Interviewer: A phenylalanine sits among leucines and isoleucines where a helix meets a strand on our target, a type II toxin-antitoxin system RelE/ParE family toxin from Chitinophagaceae. The binder is a nanobody, numbered sequentially along its chain.

Target: MAYRLIILKAAADDTTEAYNYYEDIQPGLGDRFLAELLVRFNEISRHPQYYGFIDEQHIIRDVKLKSFPYLVVYEIESEAVVIYSVHCAYRNPDKRIRK

Starting nanobody: QVQLVESGGGSVQAGGSLRLSCAASGNIFSDYPVGWFRQAPGKEREGVAALYQDRNIYYYADSVKGRFTVSLDNAKNTVYLQMNSLKPEDTALYYCAALKGPGGFLRFYSGGEPYWGQGTQVTVSA

In silico complex, binder last:
Amino acid sequence: MAYRLIILKAAADDTTEAYNYYEDIQPGLGDRFLAELLVRFNEISRHPQYYGFIDEQHIIRDVKLKSFPYLVVYEIESEAVVIYSVHCAYRNPDKRIRK
Amino acid sequence: QVQLVESGGGSVQAGGSLRLSCAASGNIFSDYPVGWFRQAPGKEREGVAALYQDRNIYYYADSVKGRFTVSLDNAKNTVYLQMNSLKPEDTALYYCAALKGPGGFLRFYSGGEPYWGQGTQVTVSA
Repeated sequence: MAYRLIILKAAADDTTEAYNYYEDIQPGLGDRFLAELLVRFNEISRHPQYYGFIDEQHIIRDVKLKSFPYLVVYEIESEAVVIYSVHCAYRNPDKRIRK
Repeated sequence: QVQLVESGGGSVQAGGSLRLSCAASGNIFSDYPVGWFRQAPGKEREGVAALYQDRNIYYYADSVKGRFTVSLDNAKNTVYLQMNSLKPEDTALYYCAALKGPGGFLRFYSGGEPYWGQGTQVTVSA
């Protein structure tokens, strides 16, 4: 059974920023980024336990996009998966965990 | 041509509940994410909650998470916003919108041209 995904505002803002960044480089590149992000969201929704932890309490997980240097940071909460951020891999890792 | 009609607004005391409805003139919600937005006087319009049912993806603004719930009734082509534990800060004109394209949900702050409803007023008194 697939988990319901809940996207936090920070993750939605991250996604918008990344989309605009790639569209500024080349029209259509932002669309490719979104398509790959949605594929990764689908995988997380179906198999959220497949990806490893990034914190000491073993609560927060991440997964990389294949073609873009971005990480999806998330947690499994009861019957849902909460997406905390869509973070560029070259940025400070401490920003991956938000509340 | 798609038309969205909001209803269910009104006046309520703080702590109360309201349920907003957004009825579509066609089967648009299977193809597009749907979102609820609000605008208070003198403020910018902000996203409140959204649902991309085909992908089972939900969005809630931090200020409403845990209090508001978005849901969809496919049989009625109607999306709902259940608003609990209302605060005076929730006072605003509430709009529903269908967010064009598969990525529209994830970029509804800066994305394309959504289909908008006319809005329904919610007033929360102390």

How do they meet?

Designer: Every structure and outcome here is computed rather than measured. The binder's CDR2 runs along the target's strand, with N56 and Y58 hydrogen-bonding backbone to backbone and I57 touching that phenylalanine, F41. CDR3 lies against the helices, near the target's T15, Y19 and L34.

Interviewer: How does G103M compare with the starting design, our running best?

Designer: It matches it closely in predicted affinity, so G103 stays. The CDR3 glycine only grazes the target's L34, whereas methionine reaches T15, T16 and Y19. But the pose shifts, and the binder's Y59 trades the target's K9 and A12 for I7, so gains and losses may cancel.

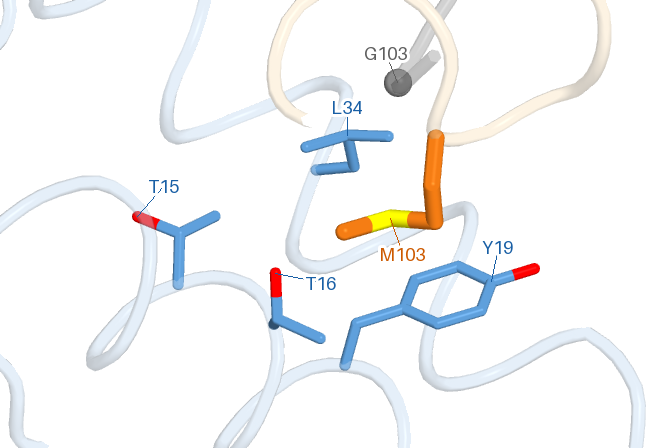
G103M near the target's T15, T16, Y19 and L34, with old side chains gray, new ones orange and target residues blue throughout. Here and below, any dashes link polar atoms that lie close in one sampled model; only those that persist from model to model count as bonds in the text.

Interviewer: Is Y52D with I57L a stronger or weaker binder?

Designer: Much stronger, by prediction, and it becomes the running best. Both mutations are in CDR2. Position 52 has no lasting target contact either way. Leucine at 57 keeps the target's L5 and F41 but gives up I7, which the binder's Y59 picks up. That hydrophobic patch may be better filled, though neither mutation can take the credit alone.

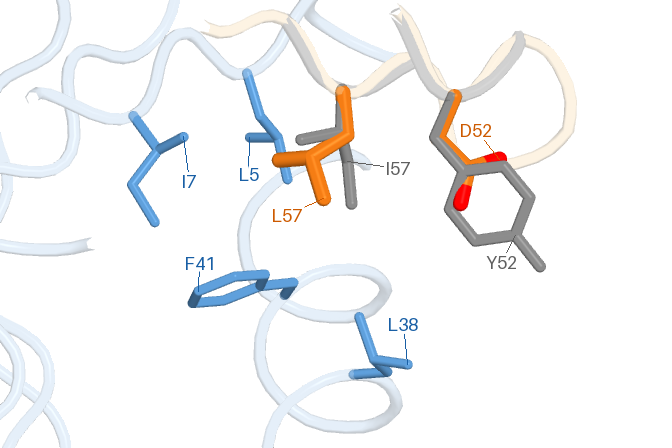
I57L and Y52D, with the target's L5, I7, L38 and F41.

Interviewer: What does Y59H do to affinity?

Designer: It lowers predicted affinity sharply. The tyrosine lies across the target's I7, L8 and K9. Histidine keeps K9 and hydrogen-bonds to the I7 backbone, but loses the packing against I7 and L8. A smaller, more polar ring seems a poor cover for them.

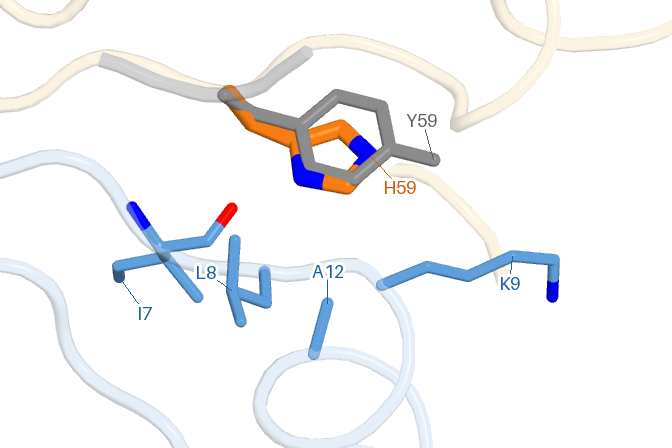
Y59H beside the target's I7, L8, K9 and A12.

Interviewer: In CDR3, how does F108D compare with the running best?

Designer: It falls far short in the prediction, with no reliable placement on the target. F108 has no persistent target contact, so lost contacts cannot explain this. The ring may support the loop's shape.

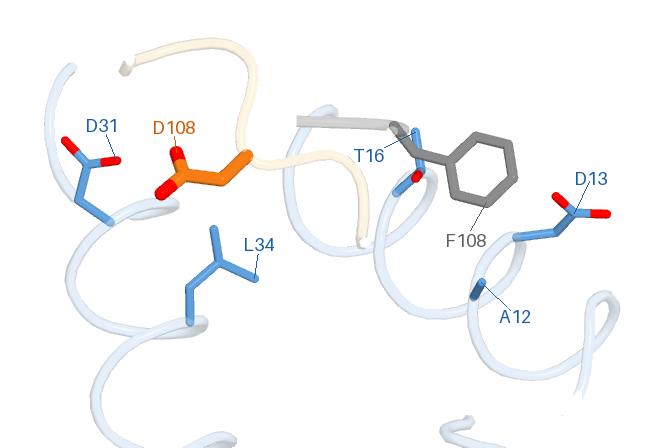
F108D overlaid on the earlier pose, with the target's A12, D13, T16, D31 and L34.

Interviewer: Is L106I stronger or weaker?

Designer: Much weaker, as modelled. Both side chains touch the target's T15 from CDR3, but the pose moves. Isoleucine branches right beside the backbone, which may hinder how the loop settles against the helix.

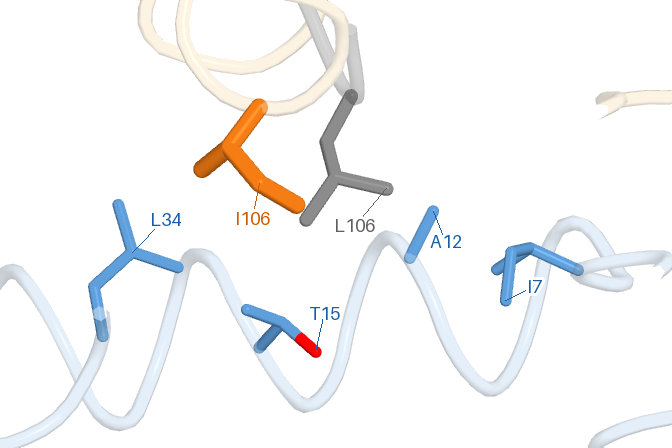
L106I among the target's I7, A12, T15 and L34.

Interviewer: What does Y109D do?

Designer: Predicted affinity drops steeply. This CDR3 tyrosine only brushes the target's T16, yet with aspartate the complex has no dependable arrangement. So light a contact explains little; perhaps the loop needs the ring or tolerates the charge poorly.

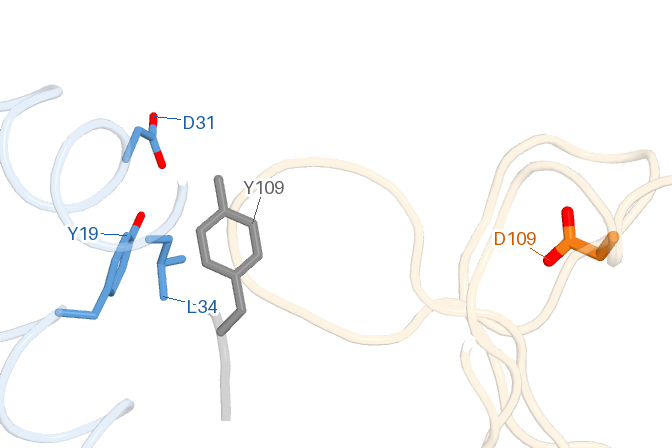
Y109D overlaid on the earlier pose, with the target's Y19, D31 and L34.

Interviewer: How does L57F measure up?

Designer: Its computed affinity is far below the running best's. Leucine nestles against the target's L5 and F41, while phenylalanine leaves the pose uncertain. Since isoleucine also fits here, I infer room for an aliphatic side chain but too little for a rigid ring.

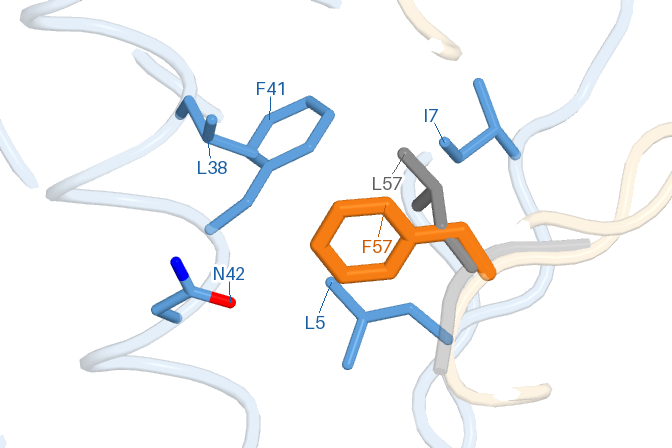
L57F with the target's L5, I7, L38, F41 and N42.

Interviewer: Is Y58F a stronger or weaker binder?

Designer: Neither; it is predicted to be about on par, and Y58 stays. Phenylalanine loses the target's I6 but still rests against R4 and keeps the backbone hydrogen bonds to L5 and I7. The hydroxyl looks dispensable.

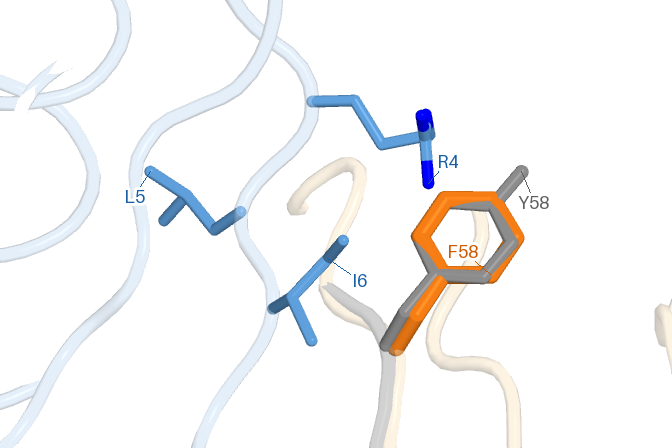
Y58F along the target's R4, L5 and I6.

Interviewer: What does R107D do to affinity?

Designer: It lowers it, in the model. In the running best, this CDR3 arginine holds no regular target contact, and neither does aspartate. Elsewhere, the binder's F105 gains the target's A12 and T15, while Y59 loses K9. Reversing the charge may disturb the loop indirectly.

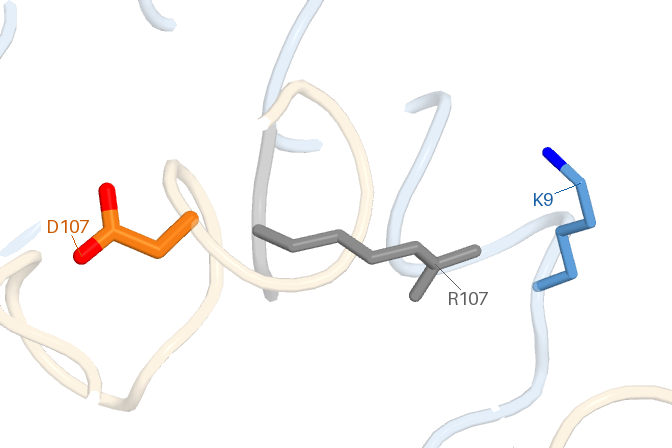
R107D with the target's K9.

Interviewer: How does N56E compare?

Designer: It is expected to bind far less well. Asparagine hydrogen-bonds to the target's Y3 backbone, leans on R4 and pairs its own backbone with L5. Glutamate gives all that up for a salt bridge to the target's R46, and the binder's L106 moves from T15 to F41. The charge pair apparently cannot replace the strand pairing.

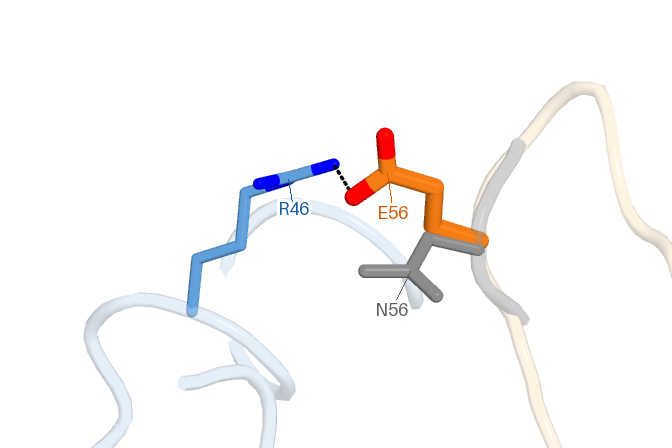
N56E with the target's R46, the old binder overlaid on the new pose.

Interviewer: Is Y59T with G103T stronger or weaker?

Designer: Far weaker by prediction, with no trustworthy pose. Y59 covers the target's I7, L8 and K9, and G103 skims L34. Losing the ring would fit the histidine result, but threonine could also constrain CDR3, and this step cannot separate the two.

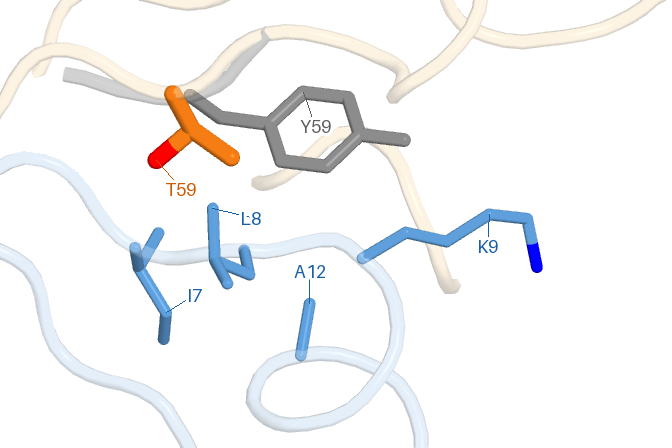
Y59T overlaid on the earlier pose, with the target's I7, L8, K9 and A12.

Interviewer: What does F105M do?

Designer: It cuts predicted affinity heavily. The phenylalanine in CDR3 rests on the target's I7, and with methionine no clear binding mode emerges. Both are hydrophobic, so the ring's shape and rigidity probably matter.

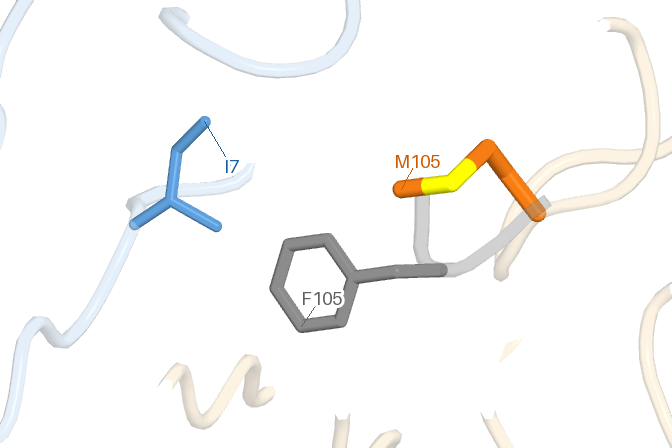
F105M overlaid on the earlier pose, with the target's I7.

Interviewer: How does N56E combined with F108Y compare with the running best?

Designer: It is modelled as far worse, without a credible pose. It replaces the asparagine that engages the target's Y3, R4 and L5, and adds a hydroxyl to a ring with no sustained target contact. N56E is already very costly alone, so F108Y cannot be judged.

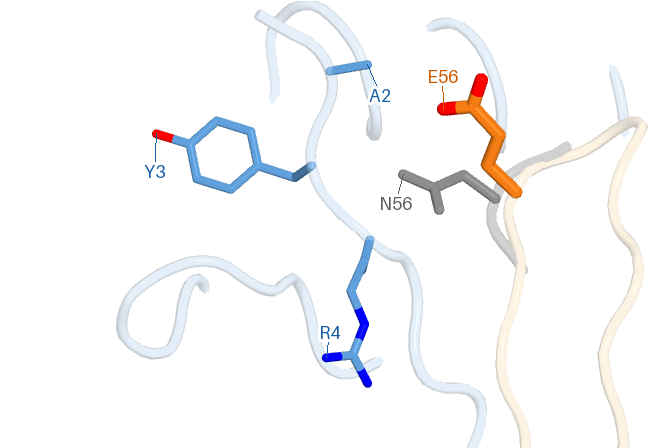
N56E overlaid on the earlier pose, with the target's A2, Y3 and R4.

Interviewer: Is L106M stronger or weaker?

Designer: Neither, as computed, so leucine stays. Methionine keeps the target's T15 and extends to I7, L34, L38 and F41, with no evident benefit. Like leucine, and unlike isoleucine, it is unbranched next to the backbone, which may be why it is tolerated.

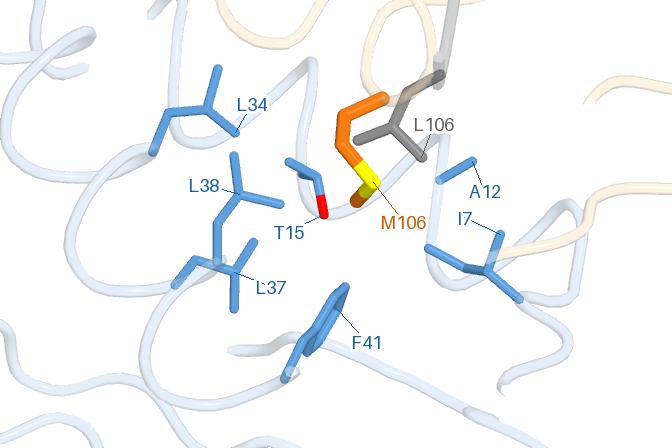
L106M among the target's I7, T15, L34, L38 and F41.

Interviewer: What does R55Y do to affinity?

Designer: It raises predicted affinity, giving a new running best. Arginine and tyrosine both reach from CDR2 to the target's L38. The partner is unchanged, but an uncharged ring plausibly suits a leucine better than a flexible, charged side chain does.

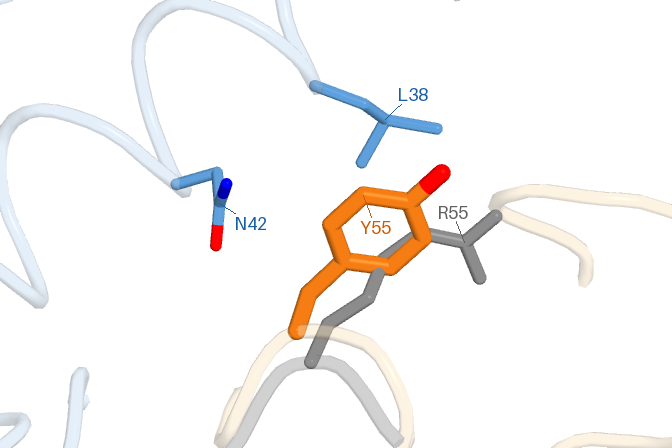
R55Y beside the target's L38 and N42.

Interviewer: How does L99F compare with that?

Designer: It outperforms it in the prediction and is carried forward. Neither side chain at this CDR3 position stays in touch with the target, so contacts offer no explanation. The ring might steady the loop from within.

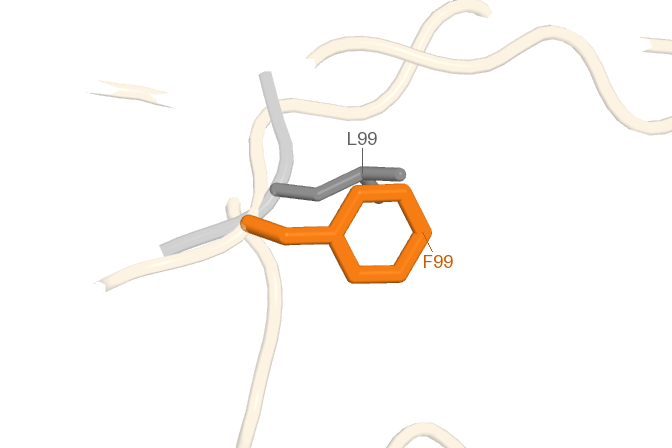
L99F, with no target residue close enough to draw.

Interviewer: Is Q53E stronger or weaker?

Designer: About level in expected affinity, so Q53 remains. Neither glutamine nor glutamate at this CDR2 position engages the target consistently, which may be why the added charge matters little.

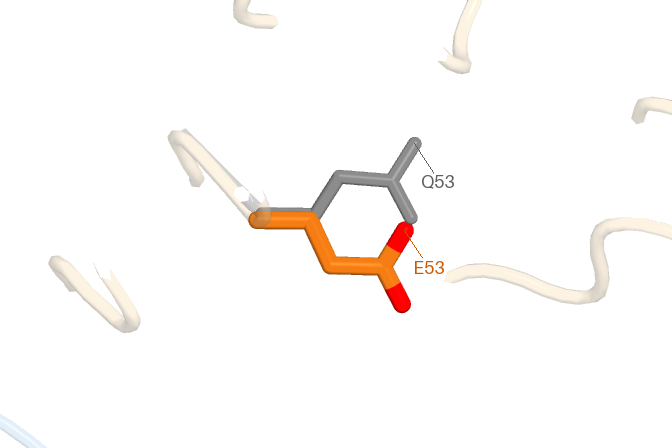
Q53E, with no target residue near enough to show.

Interviewer: What does Y55G do?

Designer: It greatly lowers predicted affinity. The tyrosine now touches the target's L38 and N42, and glycine holds neither. The pose shifts, and despite new contacts elsewhere, the binder's N56 loses the target's Y3, R4 and L5. A large side chain at 55 seems to help keep CDR2 aligned with the strand.

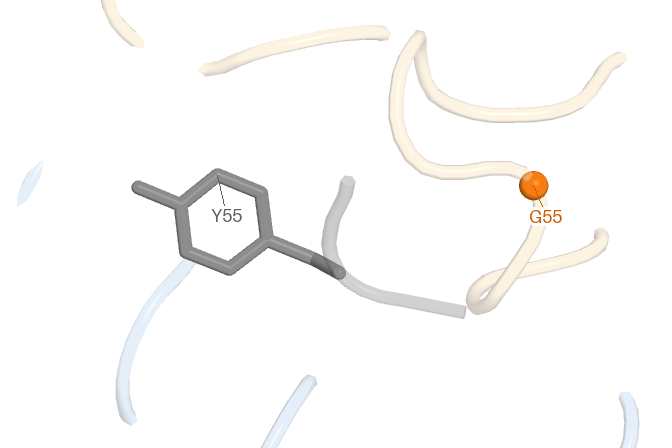
Y55G, with the old binder overlaid on the new pose and no target residue close enough to draw.

Interviewer: Which design comes out best overall?

Designer: The one carrying Y52D, R55Y, I57L and L99F. It is predicted to bind far better than the start, and its interface is modelled with confidence.

Final nanobody: QVQLVESGGGSVQAGGSLRLSCAASGNIFSDYPVGWFRQAPGKEREGVAALDQDYNLYYYADSVKGRFTVSLDNAKNTVYLQMNSLKPEDTALYYCAAFKGPGGFLRFYSGGEPYWGQGTQVTVSA

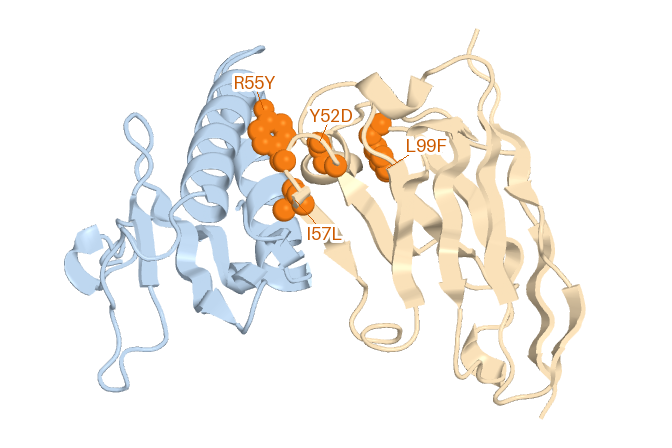
The final complex, with the target pale blue, the binder pale orange and side chains that differ from the start as orange spheres.

Interviewer: So what does this target want from a binder?

Designer: The predictions favor a CDR2 that pairs with the target's strand, with asparagine at 56 against Y3, R4 and L5, and tyrosine or phenylalanine at 58 bonding through its backbone to L5 and I7. Around that, they favor the binder's Y55 over the target's L38 and N42, an aliphatic L57 against L5, I7 and F41, and Y59 across I7, L8 and K9.

In CDR3, they favor leucine or methionine at 106. In the final design, that leucine meets the target's A12, T15 and L34 and hydrogen-bonds to T16, while the binder's R107 lies against Y19 and L34, Y109 against T16, and S110 against Y19. Aromatic rings at 99, 105 and 108 are preferred even without lasting target contacts in that design.

They disfavor glycine at 55, glutamate at 56, phenylalanine at 57, histidine at 59, methionine at 105, isoleucine at 106, and aspartate anywhere from 107 to 109. Extra contacts alone bring no predicted gain; keeping the strand paired and fitting the hydrophobic surface beside it appear to matter more.